# Replacements in a minibinder against a sigma-70 family sigma factor

The target was a sigma-70 family RNA polymerase sigma factor from Betaproteobacteria.

Target sequence: MPSGSEAGAPDKGDAKSPAATTRKPAPADEAALLRHIAAGDRQAFEALYRCYFPRLTRFLERVMRRPHTVEEVLNDTMLVVWRKADTFNAQSKVSTWIFSIAYRKALKAIKRFDDPMEPDEERVESTQPGPEGELMHRQRSALLQQQIARMSAEHRTVIELTYYHGCAYKEIAQIMGCPVDTVKTRMFHARRRLRQFLSDRRQEL

Starting minibinder, 77 residues: MTEEERRLVFLAKAALVLSIIYQILGDEKFAKEAMELRKELRESDSELINSLSEARDAFERVEERLDEYEKEKKEKQ

Predicted starting complex, target first:
Amino acid sequence: MPSGSEAGAPDKGDAKSPAATTRKPAPADEAALLRHIAAGDRQAFEALYRCYFPRLTRFLERVMRRPHTVEEVLNDTMLVVWRKADTFNAQSKVSTWIFSIAYRKALKAIKRFDDPMEPDEERVESTQPGPEGELMHRQRSALLQQQIARMSAEHRTVIELTYYHGCAYKEIAQIMGCPVDTVKTRMFHARRRLRQFLSDRRQEL
Amino acid sequence: MTEEERRLVFLAKAALVLSIIYQILGDEKFAKEAMELRKELRESDSELINSLSEARDAFERVEERLDEYEKEKKEKQ
Repeated sequence: MPSGSEAGAPDKGDAKSPAATTRKPAPADEAALLRHIAAGDRQAFEALYRCYFPRLTRFLERVMRRPHTVEEVLNDTMLVVWRKADTFNAQSKVSTWIFSIAYRKALKAIKRFDDPMEPDEERVESTQPGPEGELMHRQRSALLQQQIARMSAEHRTVIELTYYHGCAYKEIAQIMGCPVDTVKTRMFHARRRLRQFLSDRRQEL
Repeated sequence: MTEEERRLVFLAKAALVLSIIYQILGDEKFAKEAMELRKELRESDSELINSLSEARDAFERVEERLDEYEKEKKEKQ
């Protein structure tokens, strides 16, 4: 179906539905939120904060592997957003800009101490008994996360941004402050390690 | 959050993990399983719902820091 000319004529009876106005901000107007934030608009700041809270929480949890500092780094990130909203360059997405701030702060948090590869003894899974299918999915998720946790922060970052956040390699390069070819190389090595690990444990999948 | 919403969040995460495993191993078994889970998830927006109360609590803490920053900024300027 290559032609959109026949099915591409939507009912143009309306530019936008007022019923689609949003408590849950579509990401389409994040740049507008930043302009309001630059003017001191606290409601715009809260809206952007709530939009990014789950995404930043996941990102920081996986990159830093320090669950007790995640909210502090997230809030440090968002305070930079408050202070520097007027410096945002619309040449990139708001998400790319915010994640670049978060990544820099995550690296600083990591540098303060050595992260052991196996921090999981306190993170004993406390899952209640559930349907057998749910247990298998939890096991698959745990295996994947265990191997990712053993990677360097740089390799963890490219995996998380690609698969969990849907970032293109150009965006990842901006977030990490490195050439796109570096992102490609890191992804190649990270995927190769994951492939070897998962293949060795195929029966557990 | 309701039990149904919690289940939908779980299924969404499981489908994503299966898709990642498929992309790494190439075994279509995982792609088929991910597709089945996604059929149950159609139209769900549960990740946003799951985060609402946690985000509100966290925002109250960052708002206190924002108040301190604005107060210090006024005193210096």

Every structure and binding effect described here was computed, and none was measured.

## Round 1: F10L/L25K

F10L/L25K was predicted to be damaging, so the starting design remained the incumbent. In the binder's first helix, F10 had lain against target E134, H137 and R138, whereas leucine reached only R138. Binder L25 had rested on target R195, L198, S199 and R202; lysine found no lasting partner, and the pose shifted. A positive charge may be unwelcome among those arginines, but neither replacement was tested alone.

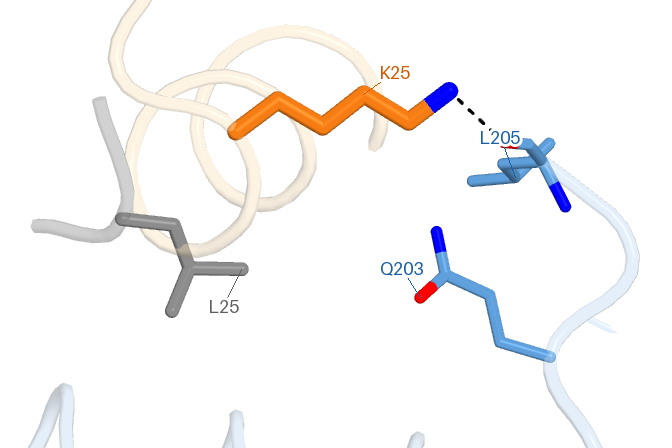
L25K with target Q203 and L205, the old binder laid onto the new pose (old side chain gray, new one orange, target residues blue). These views use one predicted model apiece and draw its polar contacts as dashes; some don't hold up in repeat predictions, and the text doesn't count them.

## Round 2: L37E

Predicted affinity held steady with L37E, and the incumbent stayed. L37, in the binder's second helix, had only grazed target H137, and glutamate made no persistent contact, so there was probably little to lose. Elsewhere, binder D27 lost its salt bridge to target R202 without evident cost.

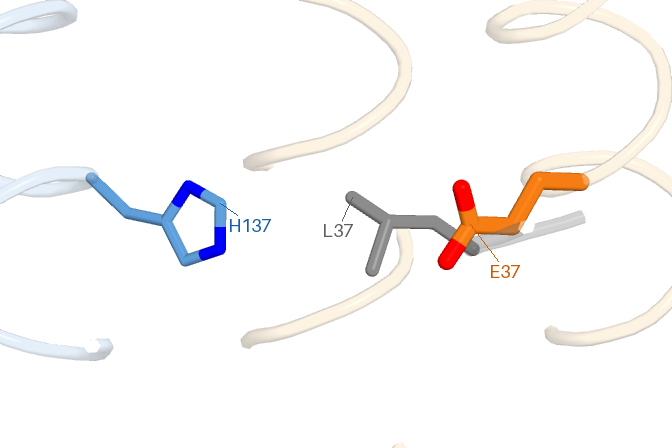
L37E beside target H137.

## Round 3: F30Y

F30Y was predicted to be tolerated but was not adopted. Either ring at this second-helix position leaned on target L205, suggesting that the added hydroxyl neither disturbed the hydrophobic contact nor contributed much.

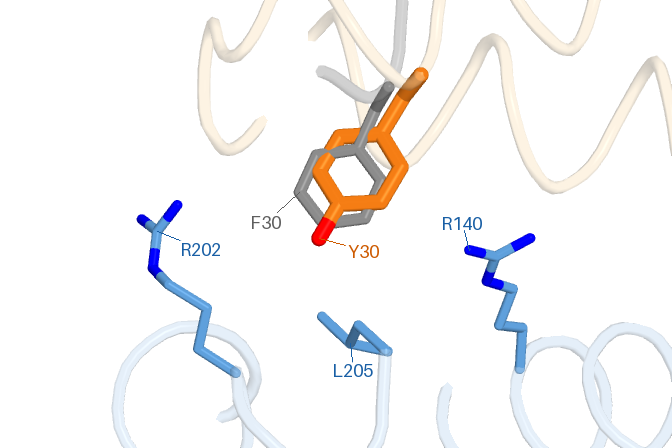
F30Y with target R140, R202 and L205.

## Round 4: D27E

By the score, D27E was level with the incumbent, which was retained. From the loop after the binder's first helix, both acids lay against target R202 and formed a salt bridge with it. The flexible arginine could apparently accommodate either length.

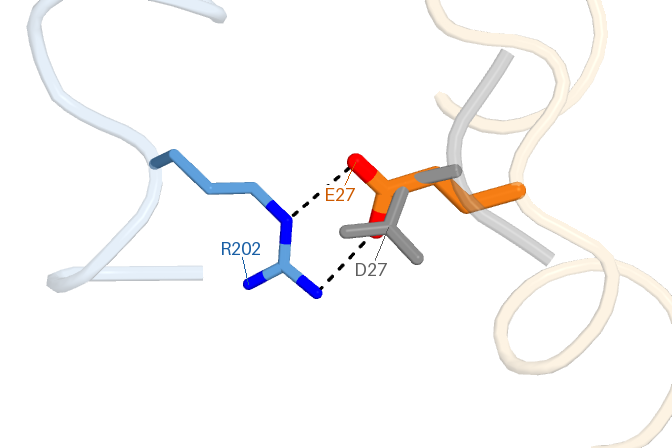
D27E beside target R202.

## Round 5: I24L

I24L left predicted affinity about the same and was not carried forward. Near the end of the binder's first helix, I24 had nestled against target L194, R195 and L198. Leucine traded packing on R195 for R191 while keeping both leucine contacts and the backbone hydrogen bond to R195. The site seemed to accept either branching pattern in an aliphatic side chain of this size.

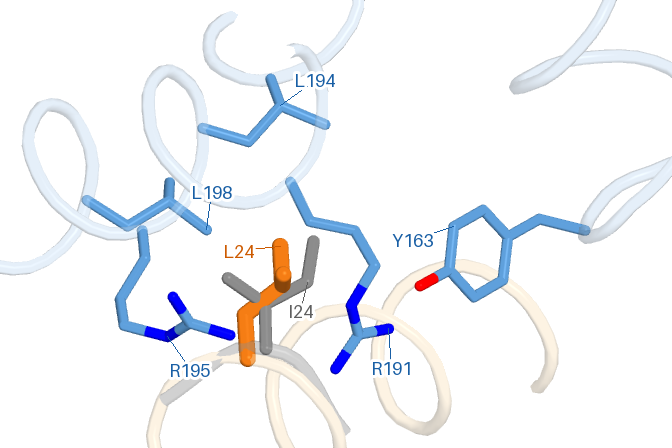
I24L with target Y163, R191, L194, R195 and L198.

## Round 6: I24H/A58S

I24H/A58S was predicted to destabilize the complex severely and was discarded. Histidine put a polar ring where binder I24 had met target L194 and L198. Serine added a hydroxyl in the binder's fourth helix, where A58 had touched target Y49, F53 and E71. Either could have spoiled hydrophobic packing, but no reliable pose emerged to show the new contacts.

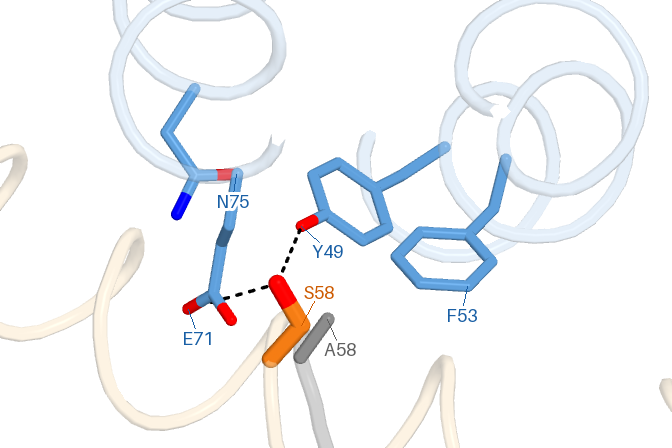
A58S with target Y49, F53, E71 and N75.

## Round 7: L25E/L66Y

Predicted affinity fell sharply with L25E/L66Y, leaving the incumbent in place. Binder L25 had covered target L198 and its neighbours, while L66, in the fourth helix, had met target R42, F45 and W82. The variant could not be placed with confidence. Both charges had now fared poorly at position 25, consistent with a need for a nonpolar side chain, although each came with a second replacement.

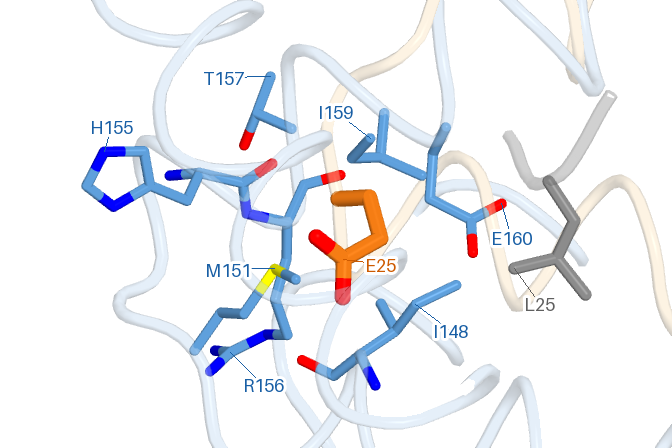
L25E, with the variant laid onto the earlier design's pose, near target residues including I148, M151, R156 and I159.

## Round 8: L16Q/D67E

L16Q/D67E was predicted to be tolerated, though it did not displace the incumbent. In the binder's first helix, glutamine lay against target Y164 as leucine had. In the fourth, glutamate preserved the salt bridge to target R42. Retaining both interactions plausibly explained the neutral result.

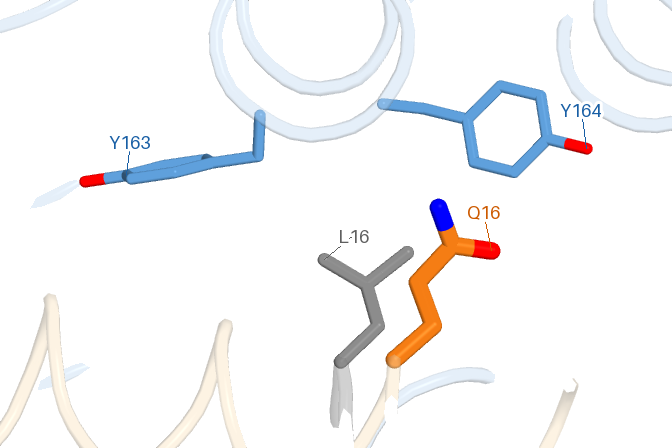
L16Q with target Y163 and Y164.

## Round 9: R56Y

R56Y was inferior by the score and was dropped. R56, in the binder's fourth helix, had only brushed target R50, whereas tyrosine settled against it. The contacts did not explain the decline, a reminder that extra packing need not improve a design.

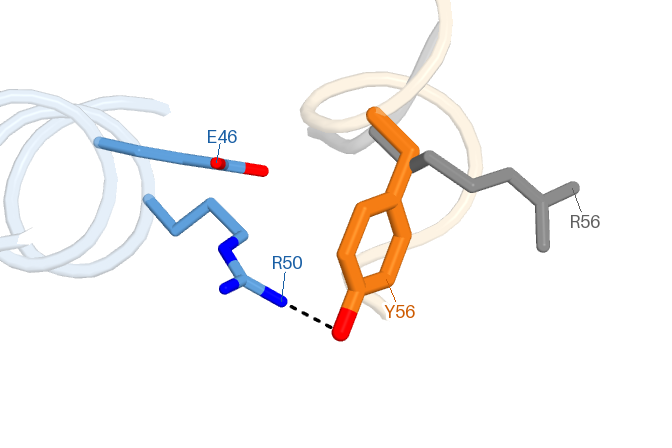
R56Y with target E46 and R50.

## Round 10: V62G

V62G was predicted to stabilize the complex and became the incumbent. V62, in the binder's fourth helix, had pressed against target Y49, N75 and L79, while glycine made no stable contact. The pose changed: binder E54 and A55 left target F53, binder R61 reached target Y164 and H165, and binder I24 gained target Y163.

Glycine usually weakens a helix and buries little surface, so the benefit probably came from the new arrangement that removing valine allowed.

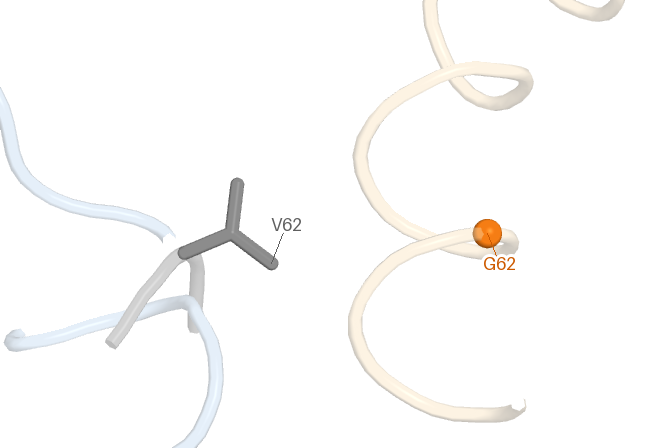
V62G, with the old binder laid onto the new pose and no target residue close enough to be drawn.

## Round 11: R65W

Predicted affinity rose with R65W, which joined V62G in the incumbent. Originally salt-bridged to target D76, binder R65 had come to rest on target Y163 in the shifted pose. Tryptophan kept that contact, added target T162 and formed a hydrogen bond to the backbone of Y163. Its broad ring, which carries a hydrogen-bond donor, likely suited this aromatic patch better than a flexible, charged chain.

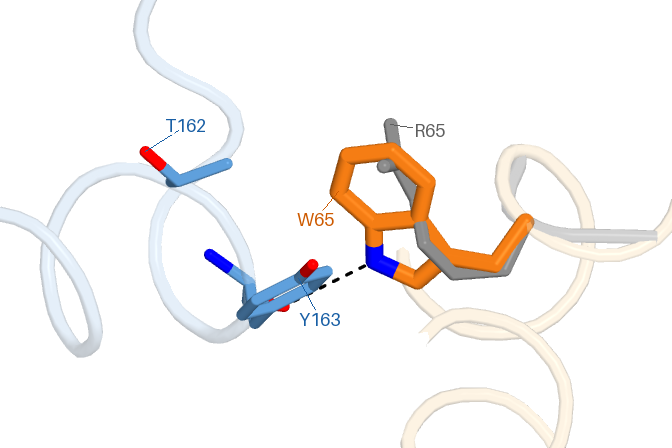
R65W with target T162 and Y163.

## Round 12: I24Y

I24Y was predicted to be highly damaging and was rejected. Binder I24 had been surrounded by target Y163, R191, L194, R195 and L198; with tyrosine, no dependable pose was found. Together with the tolerated leucine and the poor showing of the histidine-containing pair, this suggested a site too snug for rings or unsuited to polar groups.

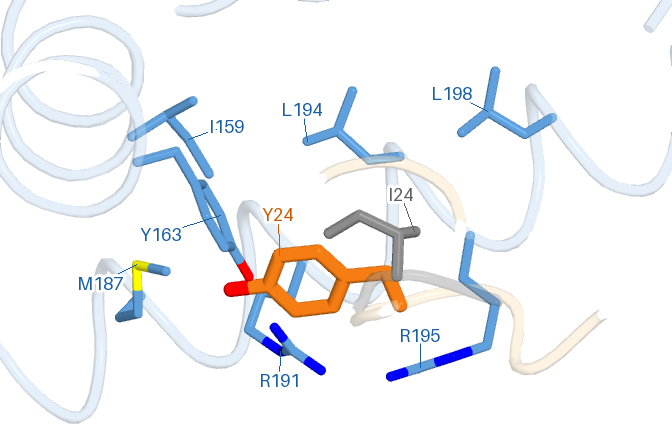
I24Y, with the variant laid onto the earlier design's pose, near target residues including Y163, R191, L194, R195 and L198.

## Round 13: F10V/V17A

F10V/V17A was predicted to be advantageous, and both replacements entered the incumbent. Each shrank a side chain in the binder's first helix. V10 touched target E134 and R138 but gave up H137, while A17 kept target S141 and released R140. The pose shifted again, bringing binder S53 onto target P54 and binder E54 onto target R58, while binder W65 lost its contacts with target T162 and Y163.

Less bulk may have let the binder seat differently, but neither replacement could be credited alone. Position 10 had also shrunk in the unfavorable pair of round 1, so a smaller residue there was no guarantee.

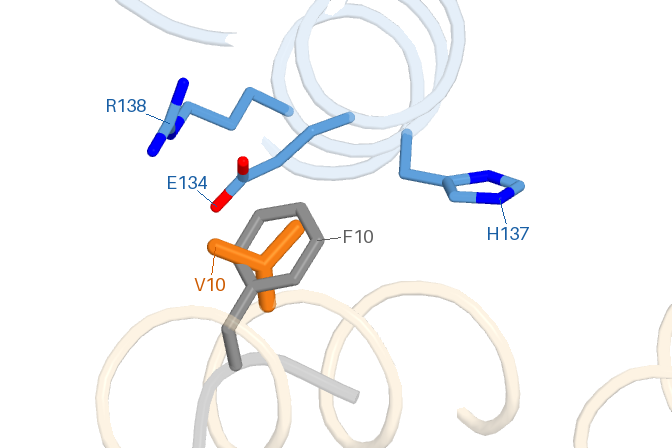
F10V with target E134, H137 and R138.

## Round 14: E54R

E54R was predicted to destabilize the complex and was set aside. E54, in the binder's fourth helix, had lain against target R58, whereas arginine held no consistent contact. Reversing the charge beside a target arginine probably turned attraction into repulsion.

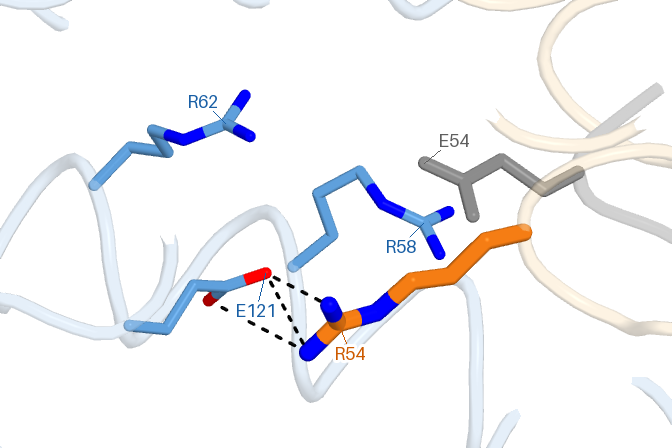
E54R with target R58, R62 and E121.

## Round 15: R7E

With R7E, predicted affinity fell, and the incumbent stood. R7, early in the binder's first helix, had only skimmed target E134. Glutamate placed a like charge close to that acid, and binder E54 also lost target R58. Repulsion was the likely cause, showing how a marginal position can still matter electrostatically.

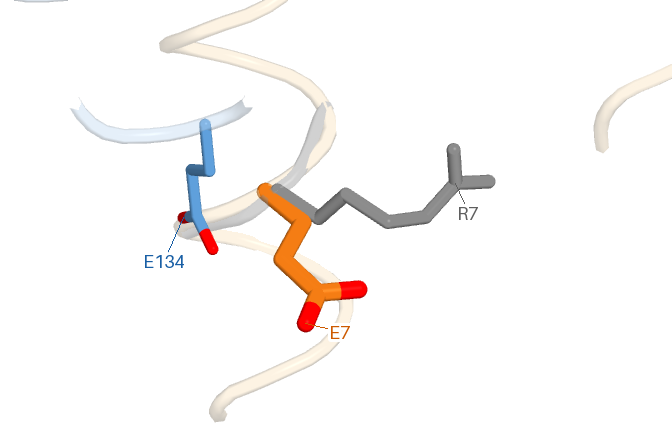
R7E beside target E134.

## What the predictions favor for this target

The best design carried F10V/V17A/V62G/R65W and was far superior to the start by the score, with a confidently modelled interface.

Final sequence: MTEEERRLVVLAKAALALSIIYQILGDEKFAKEAMELRKELRESDSELINSLSEARDAFERGEEWLDEYEKEKKEKQ

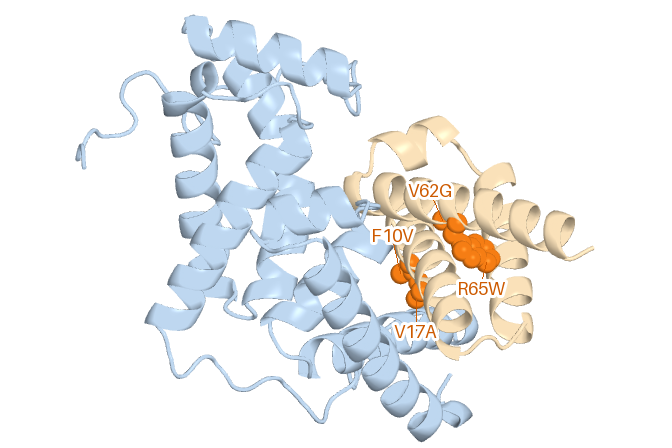
The whole final complex, with the target pale blue, the binder pale orange and the side chains that differ from the start as orange spheres.

The predictions favored a largely aliphatic face on the binder's first helix. Binder I20, I21, I24 and L25 together covered target L144, Y163, Y164, L194, L198 and L205, with backbone hydrogen bonds from binder Q23 and I24 to target R191 and R195. Position 24 accepted isoleucine or leucine, position 30 accepted either phenylalanine or tyrosine, and valine at 10 with alanine at 17 was favored as a pair.

In the fourth helix, the predictions favored glycine at 62, apparently for the pose it permitted. Tryptophan at 65 helped when introduced, although its contacts did not persist. Complementary charges lined the interface: binder D27 met target R202, binder E33 met target R140, binder E54 and D57 met target R58, and binder E60 met target K24.

The predictions argued against tyrosine at binder positions 24 and 56, arginine at 54 and glutamate at 7. Histidine at 24 and charged residues at 25 also looked unfavorable, but that evidence came only from paired replacements.